# Shaping a minibinder against a GFA family protein

The surface covered by the binder includes two helical stretches, a glycine-rich loop and neighboring strands, with a mix of charged and nonpolar side chains. It belongs to a GFA family protein from Mesorhizobium, and the binder is a helical miniprotein of 80 residues.

Target sequence: MAHDPIDTLGKATRHNMLVKAECSCGNVRYCRSADLMMVYGGGADPLKLKFDCSRCKPQITITLLEVHPEHLPKRLMIHKPMKIDGKIHWTTERFRG

Starting binder: GLEDFFNDPEDPFSSGFYRDMRELFRFMLRNGLSFREARRRLDLSPRMRERVLDMASFFALYPAFLRKFERYWRRYRRLQ

Here is the predicted structure of the unmutated complex.
């Protein structure tokens, strides 16, 4: 047994992981686990997060990714959640590590 | 004040993150520990160990939060 399962946002953050959400329509979004932790808490399971897609019925695949600079696009955009008035709003920023 | 730091200013009832920070902060005050000392403890409960590890990882990415957290901890410790 090489590793503990990464079943919380806290653990994903410890491993510097991104959360990738893919919609069946082709939309793809990446989030830092730490940014999600600020909204959902460190105990939340990243694979059970609910993402909305306005273009299709929700068949969302969630994947945890390790950050490997040589394997990531140089201009990767990160989506960052913010909870305002009980609703989650999203902003984007350039991923810098 | 302190409650402002621990509450989400836009939705204070919605974030487990600020609840987790408050639990850690109170633990540190009760035990007279800085965050660095809490990180080194080997006898933490499993729950508190998870809180410390999560927050250490978060503070590594956002060190300004750690500096603010430590300023509040030092202020409250002087008032005890």
């Amino acid at each position: 047994m090489a590793h503990d399962p990464i079943d919380t946002l806290g653990k994903a953050t410890r491993h510097n992981m991104l959360v990738k959400a893919e919609c069946s329509c082709g939309n793809v979004r990446y989030c830092r686990s730490a940014d999600l932790m600020m909204v959902y808490g460190g105990g939340a399971d990243p694979l059970k997060l609910k993402f909305d897609c306005s273009r299709c019925k929700p068949q969302i695949t969630i994947t945890l990714l390790e950050v490997h600079p040589e394997h990531l696009p140089k201009r990767l955009m990160i989506h960052k959640p913010m909870k305002i008035d009980g609703k989650i709003h999203w902003t984007t920023e350039r991923f810098r590590g | 004040g302190l409650e402002d730091f621990f509450n989400d200013p836009e939705d204070p009832f919605s974030s487990g993150f600020y609840r987790d920070m408050r639990e850690l902060f109170r633990f540190m005050l009760r035990n007279g520990l800085s965050f660095r000392e809490a990180r080194r403890r080997l006898d933490l409960s499993p729950r508190m160990r998870e809180r410390v590890l999560d927050m250490a990882s978060f503070f590594a990415l956002y060190p300004a939060f750690l500096r603010k957290f430590e300023r509040y901890w030092r202020r409250y410790r002087r008032l005890q």

Every structure here is computed, and every verdict on binding is drawn from those structures rather than from measurement. Changes always refer to the binder.

## Step 1

Problem: What happens to the starting design with F to M at position 17 and L to H at position 61?

Solution: It is predicted to bind more tightly and becomes the running best. The start has no reliable placement on the target. Now binder M17, in helix 2, rests against target M37, and binder H61, in helix 4, meets target A34. Flexible methionine may fit better than a rigid ring, but either change could be responsible.

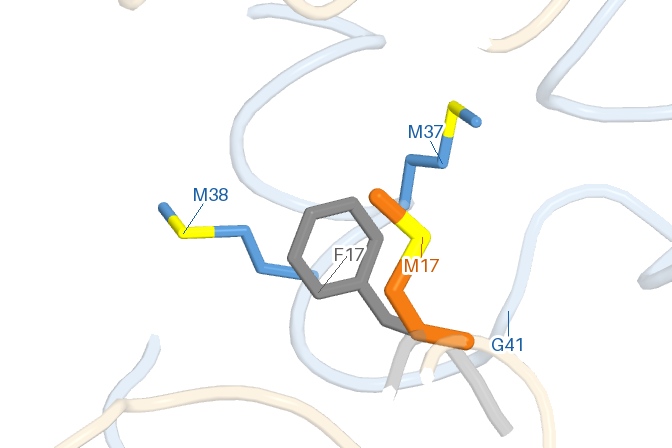
F to M at position 17 near target M37, M38 and G41, with the old side chain gray, the new one orange and target residues blue. Throughout, dashed lines are the polar contacts of just the one model drawn; the text goes by what most predictions agree on, which may be fewer bonds.

## Step 2

Problem: What about F to L at position 13 with D to H at position 54?

Solution: The pair is predicted to be very harmful and is dropped. In the running best, binder F13 lies against target M38, while binder D54 touches target G10 and forms a salt bridge with target R14. Histidine lacks the negative charge for that bridge, which may explain why the variant finds no dependable pose.

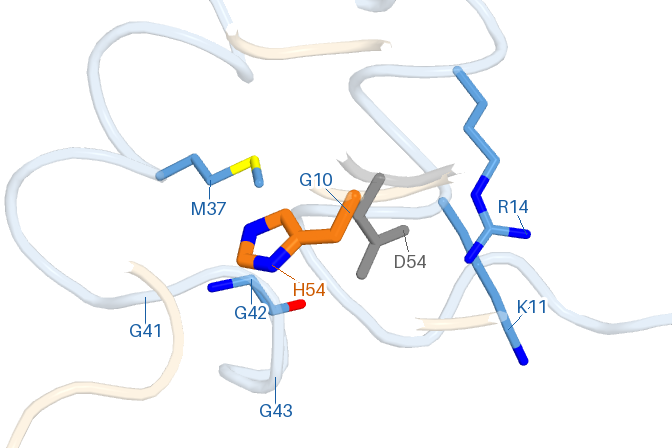
D to H at position 54, overlaid on the earlier pose, near target G10, R14 and M37.

## Step 3

Problem: How does the binder take D to F at position 54, Y to N at position 62 and F to M at position 65?

Solution: It is predicted to bind far more weakly, so the running best stays. The salt-bridging aspartate is gone, as is binder Y62, a loop residue that hydrogen-bonds to target D35 and leans on target M38. Binder F65 only grazes that methionine, so its replacement probably matters least in unsettling the pose.

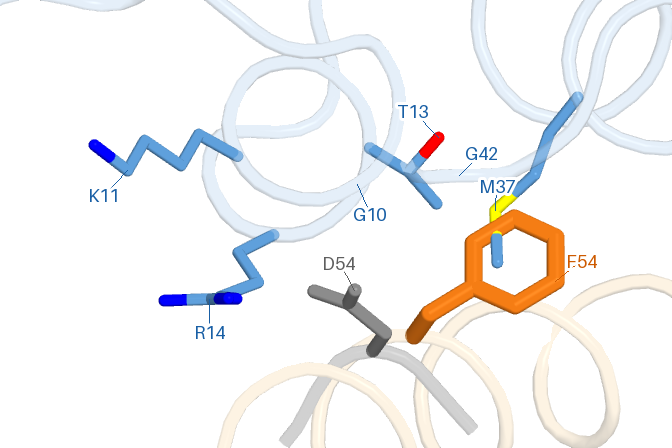
D to F at position 54, overlaid on the earlier pose, near target G10, T13 and R14.

## Step 4

Problem: What follows from F to I at position 13 and F to Y at position 58?

Solution: These changes are predicted to be harmful and are discarded. Both original rings touch target M38, and binder F58 also meets target M37. Tyrosine's extra hydroxyl may sit poorly among nonpolar methionines, though the variant's placement is too uncertain to tell.

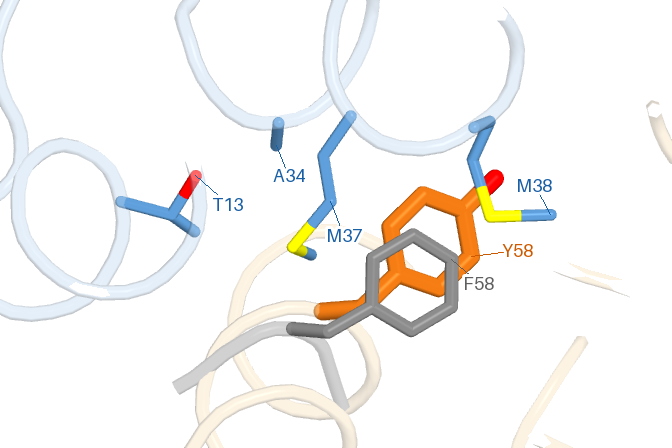
F to Y at position 58 near target A34, M37 and M38.

## Step 5

Problem: And D to L at position 20 with H to Y at position 61?

Solution: This variant is predicted to bind much more weakly and is set aside, with no clear pose. Binder D20 only brushes target G42, while binder H61 sits against target A34. A larger ring may crowd that spot, or leucine may suit the interface edge poorly.

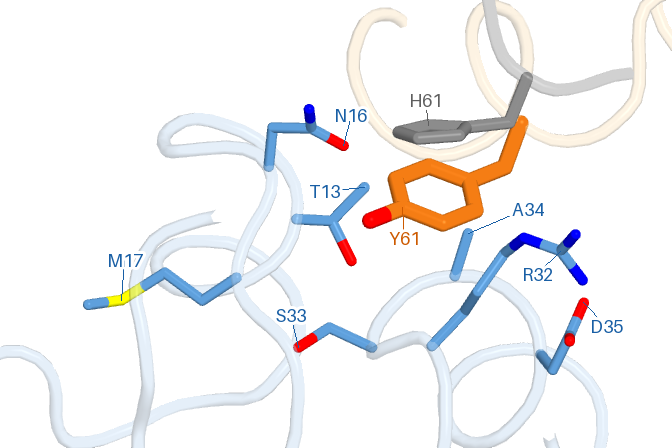
H to Y at position 61, overlaid on the earlier pose, near target T13, R32 and A34.

## Step 6

Problem: What do S to F at position 14 and L to E at position 53 do?

Solution: They are predicted to be harmful and are not kept. Binder S14 touches target V39 and shares a backbone hydrogen bond with target M38. Binder L53 lies along target R14. Glutamate could attract that arginine but offers less nonpolar surface, and no trustworthy pose emerges.

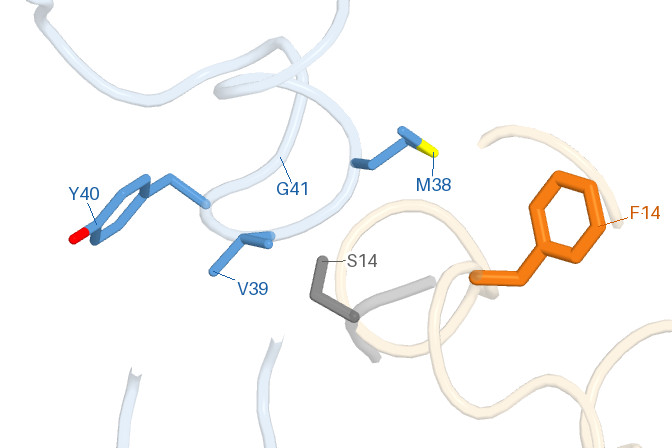
S to F at position 14, overlaid on the earlier pose, near target M38, V39 and Y40.

## Step 7

Problem: How do H to M at position 61 and F to V at position 65 fare?

Solution: The design is predicted to bind more weakly, and the running best stands. Binder M61 keeps histidine's contact with target A34, but the shorter binder V65, in helix 5, loses phenylalanine's light touch on target M38. That small loss may contribute.

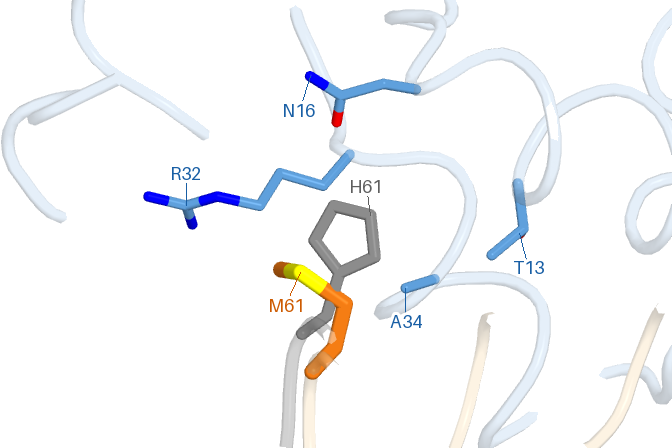
H to M at position 61 near target T13, R32 and A34.

## Step 8

Problem: What comes of F to V at position 13, E to A at position 50 and D to R at position 54?

Solution: The set is predicted to be severely harmful and is rejected. Binder E50 and D54 both form salt bridges with target R14. Removing both acids and adding a positive charge plausibly turns attraction into repulsion. The ring against target M38 also goes, and the pose becomes uncertain.

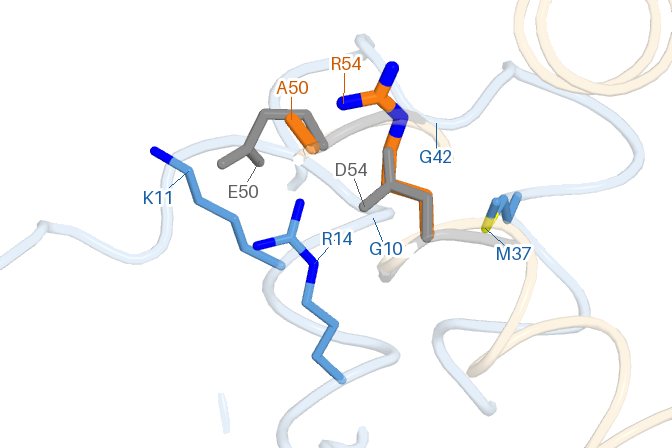
D to R at position 54 and E to A at position 50, overlaid on the earlier pose, near target K11 and R14.

## Step 9

Problem: What about F to S at position 13 and D to N at position 54?

Solution: The binder is predicted to bind more weakly, so neither is kept. Asparagine resembles aspartate in shape but cannot form the salt bridge with target R14. This suggests charge matters, although losing binder F13 from target M38 could also explain the unsettled pose.

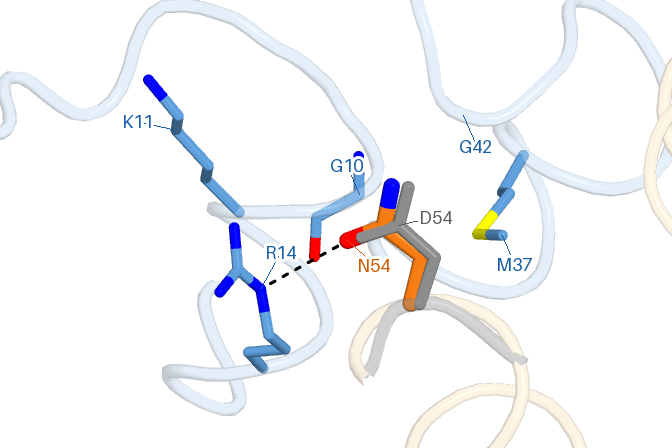
D to N at position 54 near target G10, K11 and R14.

## Step 10

Problem: How does helix 4 respond to S to P at position 57 and F to L at position 58?

Solution: The variant is predicted to bind far more weakly and is dropped. Binder S57 touches target T13 and R14, and binder F58 covers target M37 and M38. Proline lacks the backbone hydrogen that a helix needs, so distortion mid-helix may be why no firm placement remains.

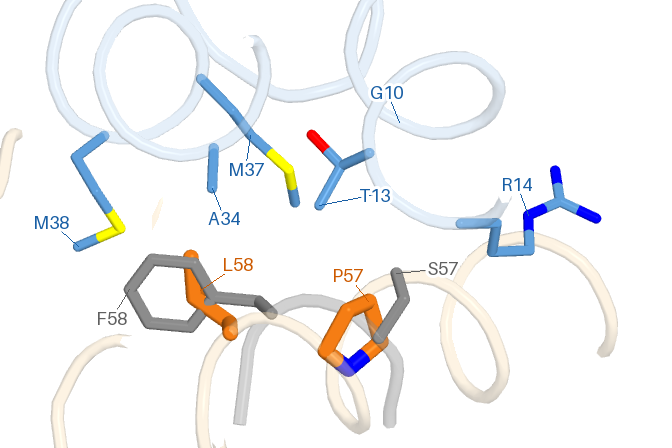
F to L at position 58 and S to P at position 57 near target T13, R14, M37 and M38.

## Step 11

Problem: What happens with D to S at position 20 and L to Y at position 53?

Solution: Together they are predicted to be very harmful, and the running best is unchanged. Binder D20 grazes target G42 and binder L53 rests on target R14, whereas the variant has no reliable pose. These contacts do not explain so large a loss.

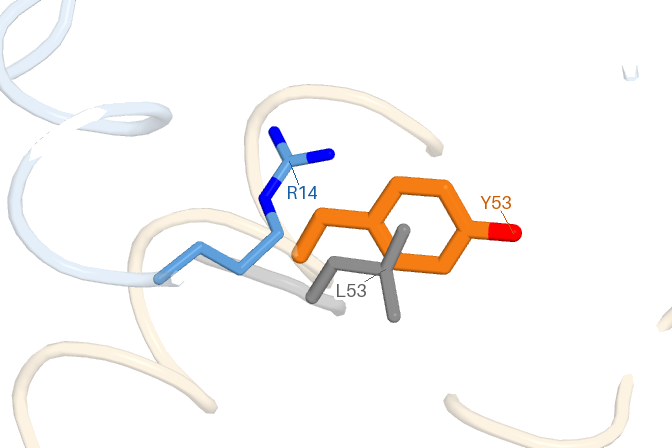
L to Y at position 53 beside target R14.

## Step 12

Problem: What is the effect of F to R at position 13 and S to Y at position 14?

Solution: This design is predicted to bind more tightly and becomes the running best. Position 13 leaves target M38 for a strand, where the arginine lies against target M82 and makes a backbone hydrogen bond with target K83. Binder Y14 now covers target M38, giving up serine's backbone bond there and its contact with target V39.

Binder G16 and M17 gain backbone bonds to target M38, and binder G16 also to target V39. The two changes appear to reseat helix 2, and they share the credit.

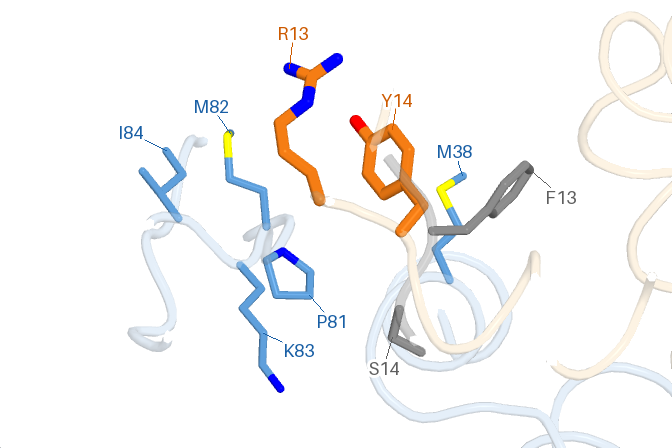
S to Y at position 14 and F to R at position 13, with the old binder overlaid on the new pose, near target M38, M82 and K83.

## Step 13

Problem: What do L to Y at position 53 and F to A at position 58 bring?

Solution: The result is predicted to bind far more tightly, and both are carried forward. Binder Y53 lies on target R14 as leucine did, and an aromatic ring can interact favorably with arginine's charge. Binder A58 keeps contact with target M38 but no longer reaches target A34 or M37.

Elsewhere, binder D54 leaves target G10 and binder S57 leaves target T13 and R14. Binder P12 gains contact with target M82 and a backbone bond to target K83, although binder R13 approaches the like charge of target K80. Removing bulk may let the binder settle differently. The same tyrosine appears in step 11, so its effect seems to depend on the surrounding sequence.

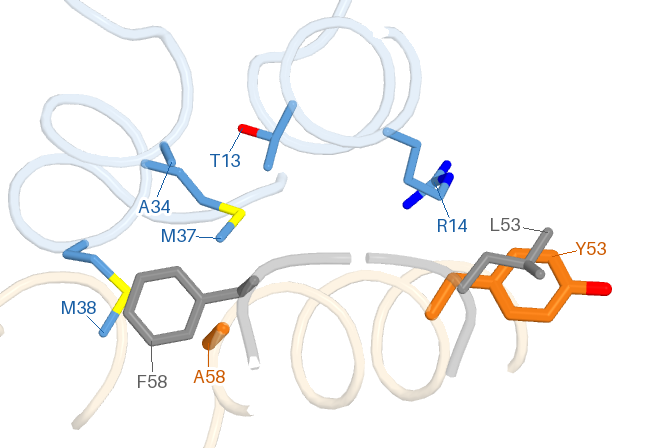
F to A at position 58 and L to Y at position 53 near target R14, A34, M37 and M38.

## Step 14

Problem: What about S to K at position 15, R to P at position 51 and H to L at position 61?

Solution: The trio is predicted to be helpful and gives the new running best. Binder K15 keeps serine's backbone bond to target M38 and contact with target K83, but loses its hydrogen bond to target V39. Binder P51 gives up arginine's faint contact with target G42 and G43. Binder L61, the starting residue restored, touches target T13 and A34 more lightly than histidine.

Binder D54 gains contact with target M37, while binder M17, R19 and D20 lose hydrogen bonds to the target backbone. With mostly losses, the contacts do not explain the improvement.

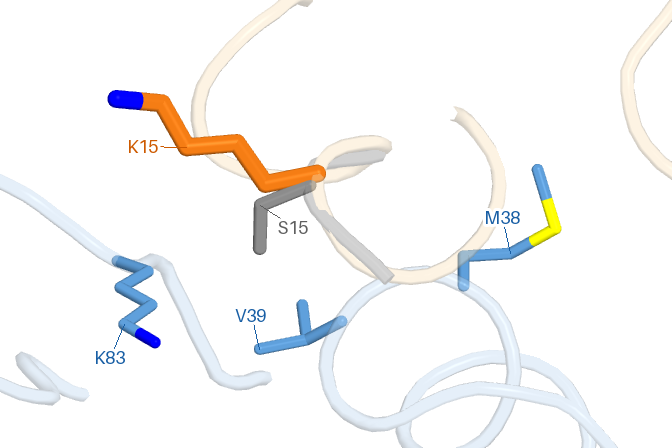
S to K at position 15 near target M38, V39 and K83.

## Step 15

Problem: How do Y to V at position 14 and G to F at position 16 turn out?

Solution: They are predicted to be very harmful and are discarded, as the pose becomes uncertain. Valine offers less surface than tyrosine to target M38. Binder G16 bonds through its backbone to target M38 and V39, a close approach that a bulky ring probably blocks.

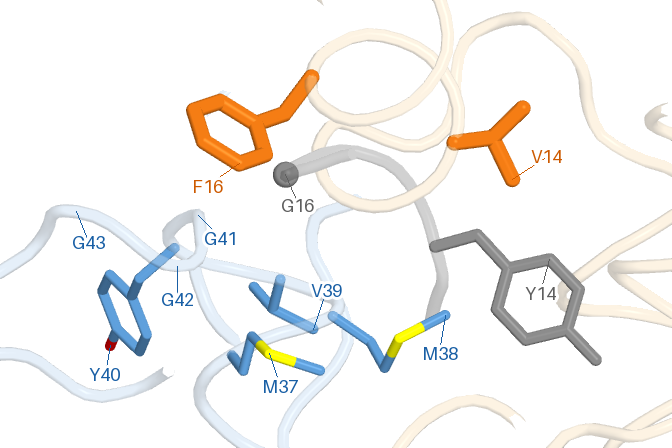
G to F at position 16 and Y to V at position 14, overlaid on the earlier pose, near target M38 and V39.

## Step 16

Problem: What follows from Y to K at position 14 and E to M at position 50?

Solution: The variant is predicted to bind much more weakly and is not kept. It removes both the ring on target M38 and a salt bridge to target R14. Either loss could leave it without a settled pose.

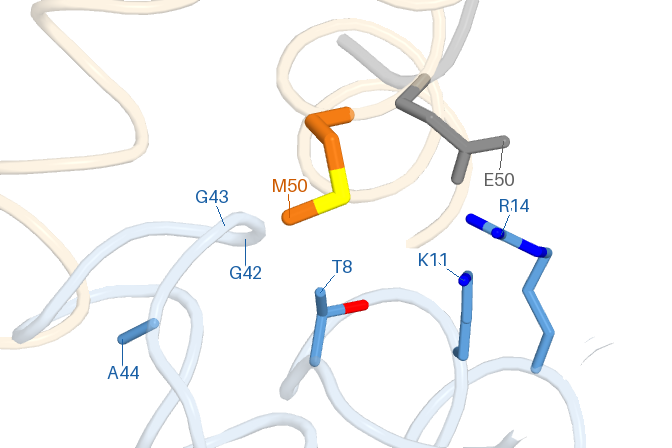
E to M at position 50, overlaid on the earlier pose, near target K11 and R14.

## Step 17

Problem: What happens with M to I at position 17 and L to V at position 61?

Solution: The pair is predicted to be very harmful, so the running best stays. Binder I17 still touches target M38 and gains a backbone bond to it, but loses target M37. Binder V61 meets target A34 and loses target T13.

Binder F5 picks up target M38, and binder R13 picks up target K83 and I84. However, binder P12 loses its backbone bond to target K83, and binder K15 and G16 lose theirs to target M38. Side chains that branch near the backbone may shift the helices out of alignment.

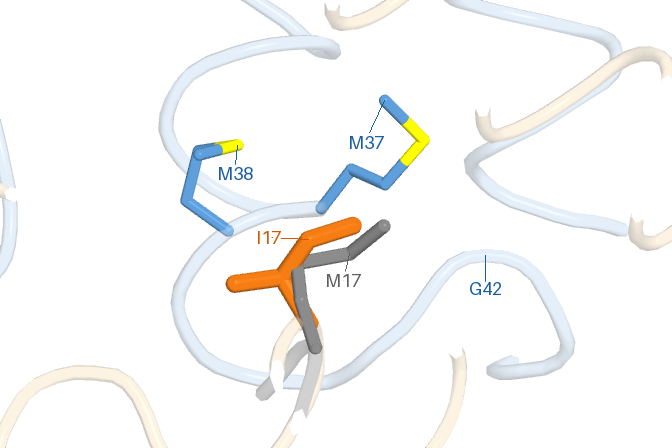
M to I at position 17 near target M37, M38 and G42.

## Step 18

Problem: What comes of G to L at position 16 and Y to K at position 62?

Solution: The design is predicted to bind far more weakly and is dropped, with no dependable pose. Leucine may obstruct glycine's backbone bonds to target M38 and V39. Binder Y62 hydrogen-bonds to target A34 and D35 while resting on target A34 and M38. Lysine could pair with the aspartate but probably cannot replace the ring.

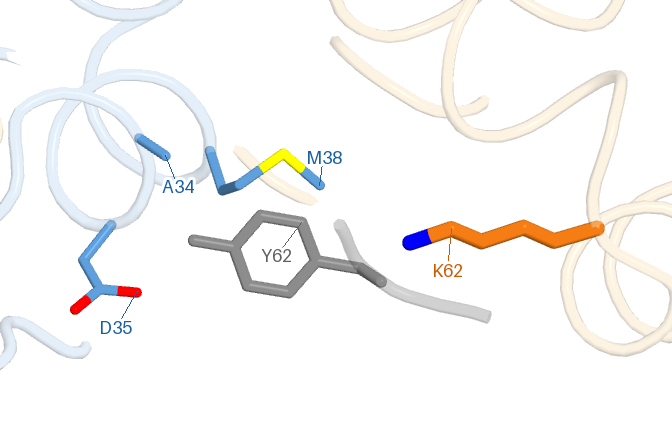
Y to K at position 62, overlaid on the earlier pose, near target A34, D35 and M38.

## What this target wants

The overall best comes from step 14. It is predicted to bind far more tightly than the start, with a confidently modelled interface.

Final binder: GLEDFFNDPEDPRYKGMYRDMRELFRFMLRNGLSFREARRRLDLSPRMREPVYDMASAFALYPAFLRKFERYWRRYRRLQ

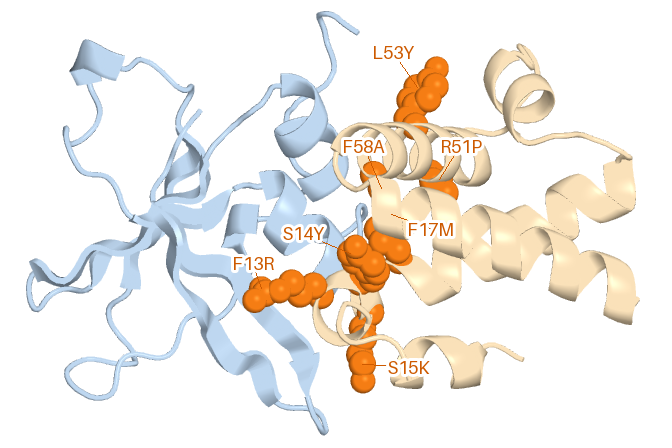
The final complex, with the target pale blue, the binder pale orange and side chains that differ from the start as orange spheres.

The predictions favor surrounding target M38 with nonpolar surface: aromatic rings at binder positions 14, 62 and 65, flexible methionine at 17 and small alanine at 58. Binder Y62 also supplies hydrogen bonds to target A34 and D35. Glycine at binder position 16 appears to let binder K15 and G16 bond closely to the target backbone.

At target R14, they favor acids at binder positions 50 and 54, with tyrosine alongside at 53. On the strands, binder P12 and R13 lie against target M82, with the proline's backbone bonded to target K83 and the arginine hydrogen-bonded to target T91.

They disfavor losing either acid or the tyrosines at 14 and 62, adding bulk at 16, placing proline at 57, and combining isoleucine at 17 with valine at 61. Because every step makes several changes, these preferences remain inferences from combinations.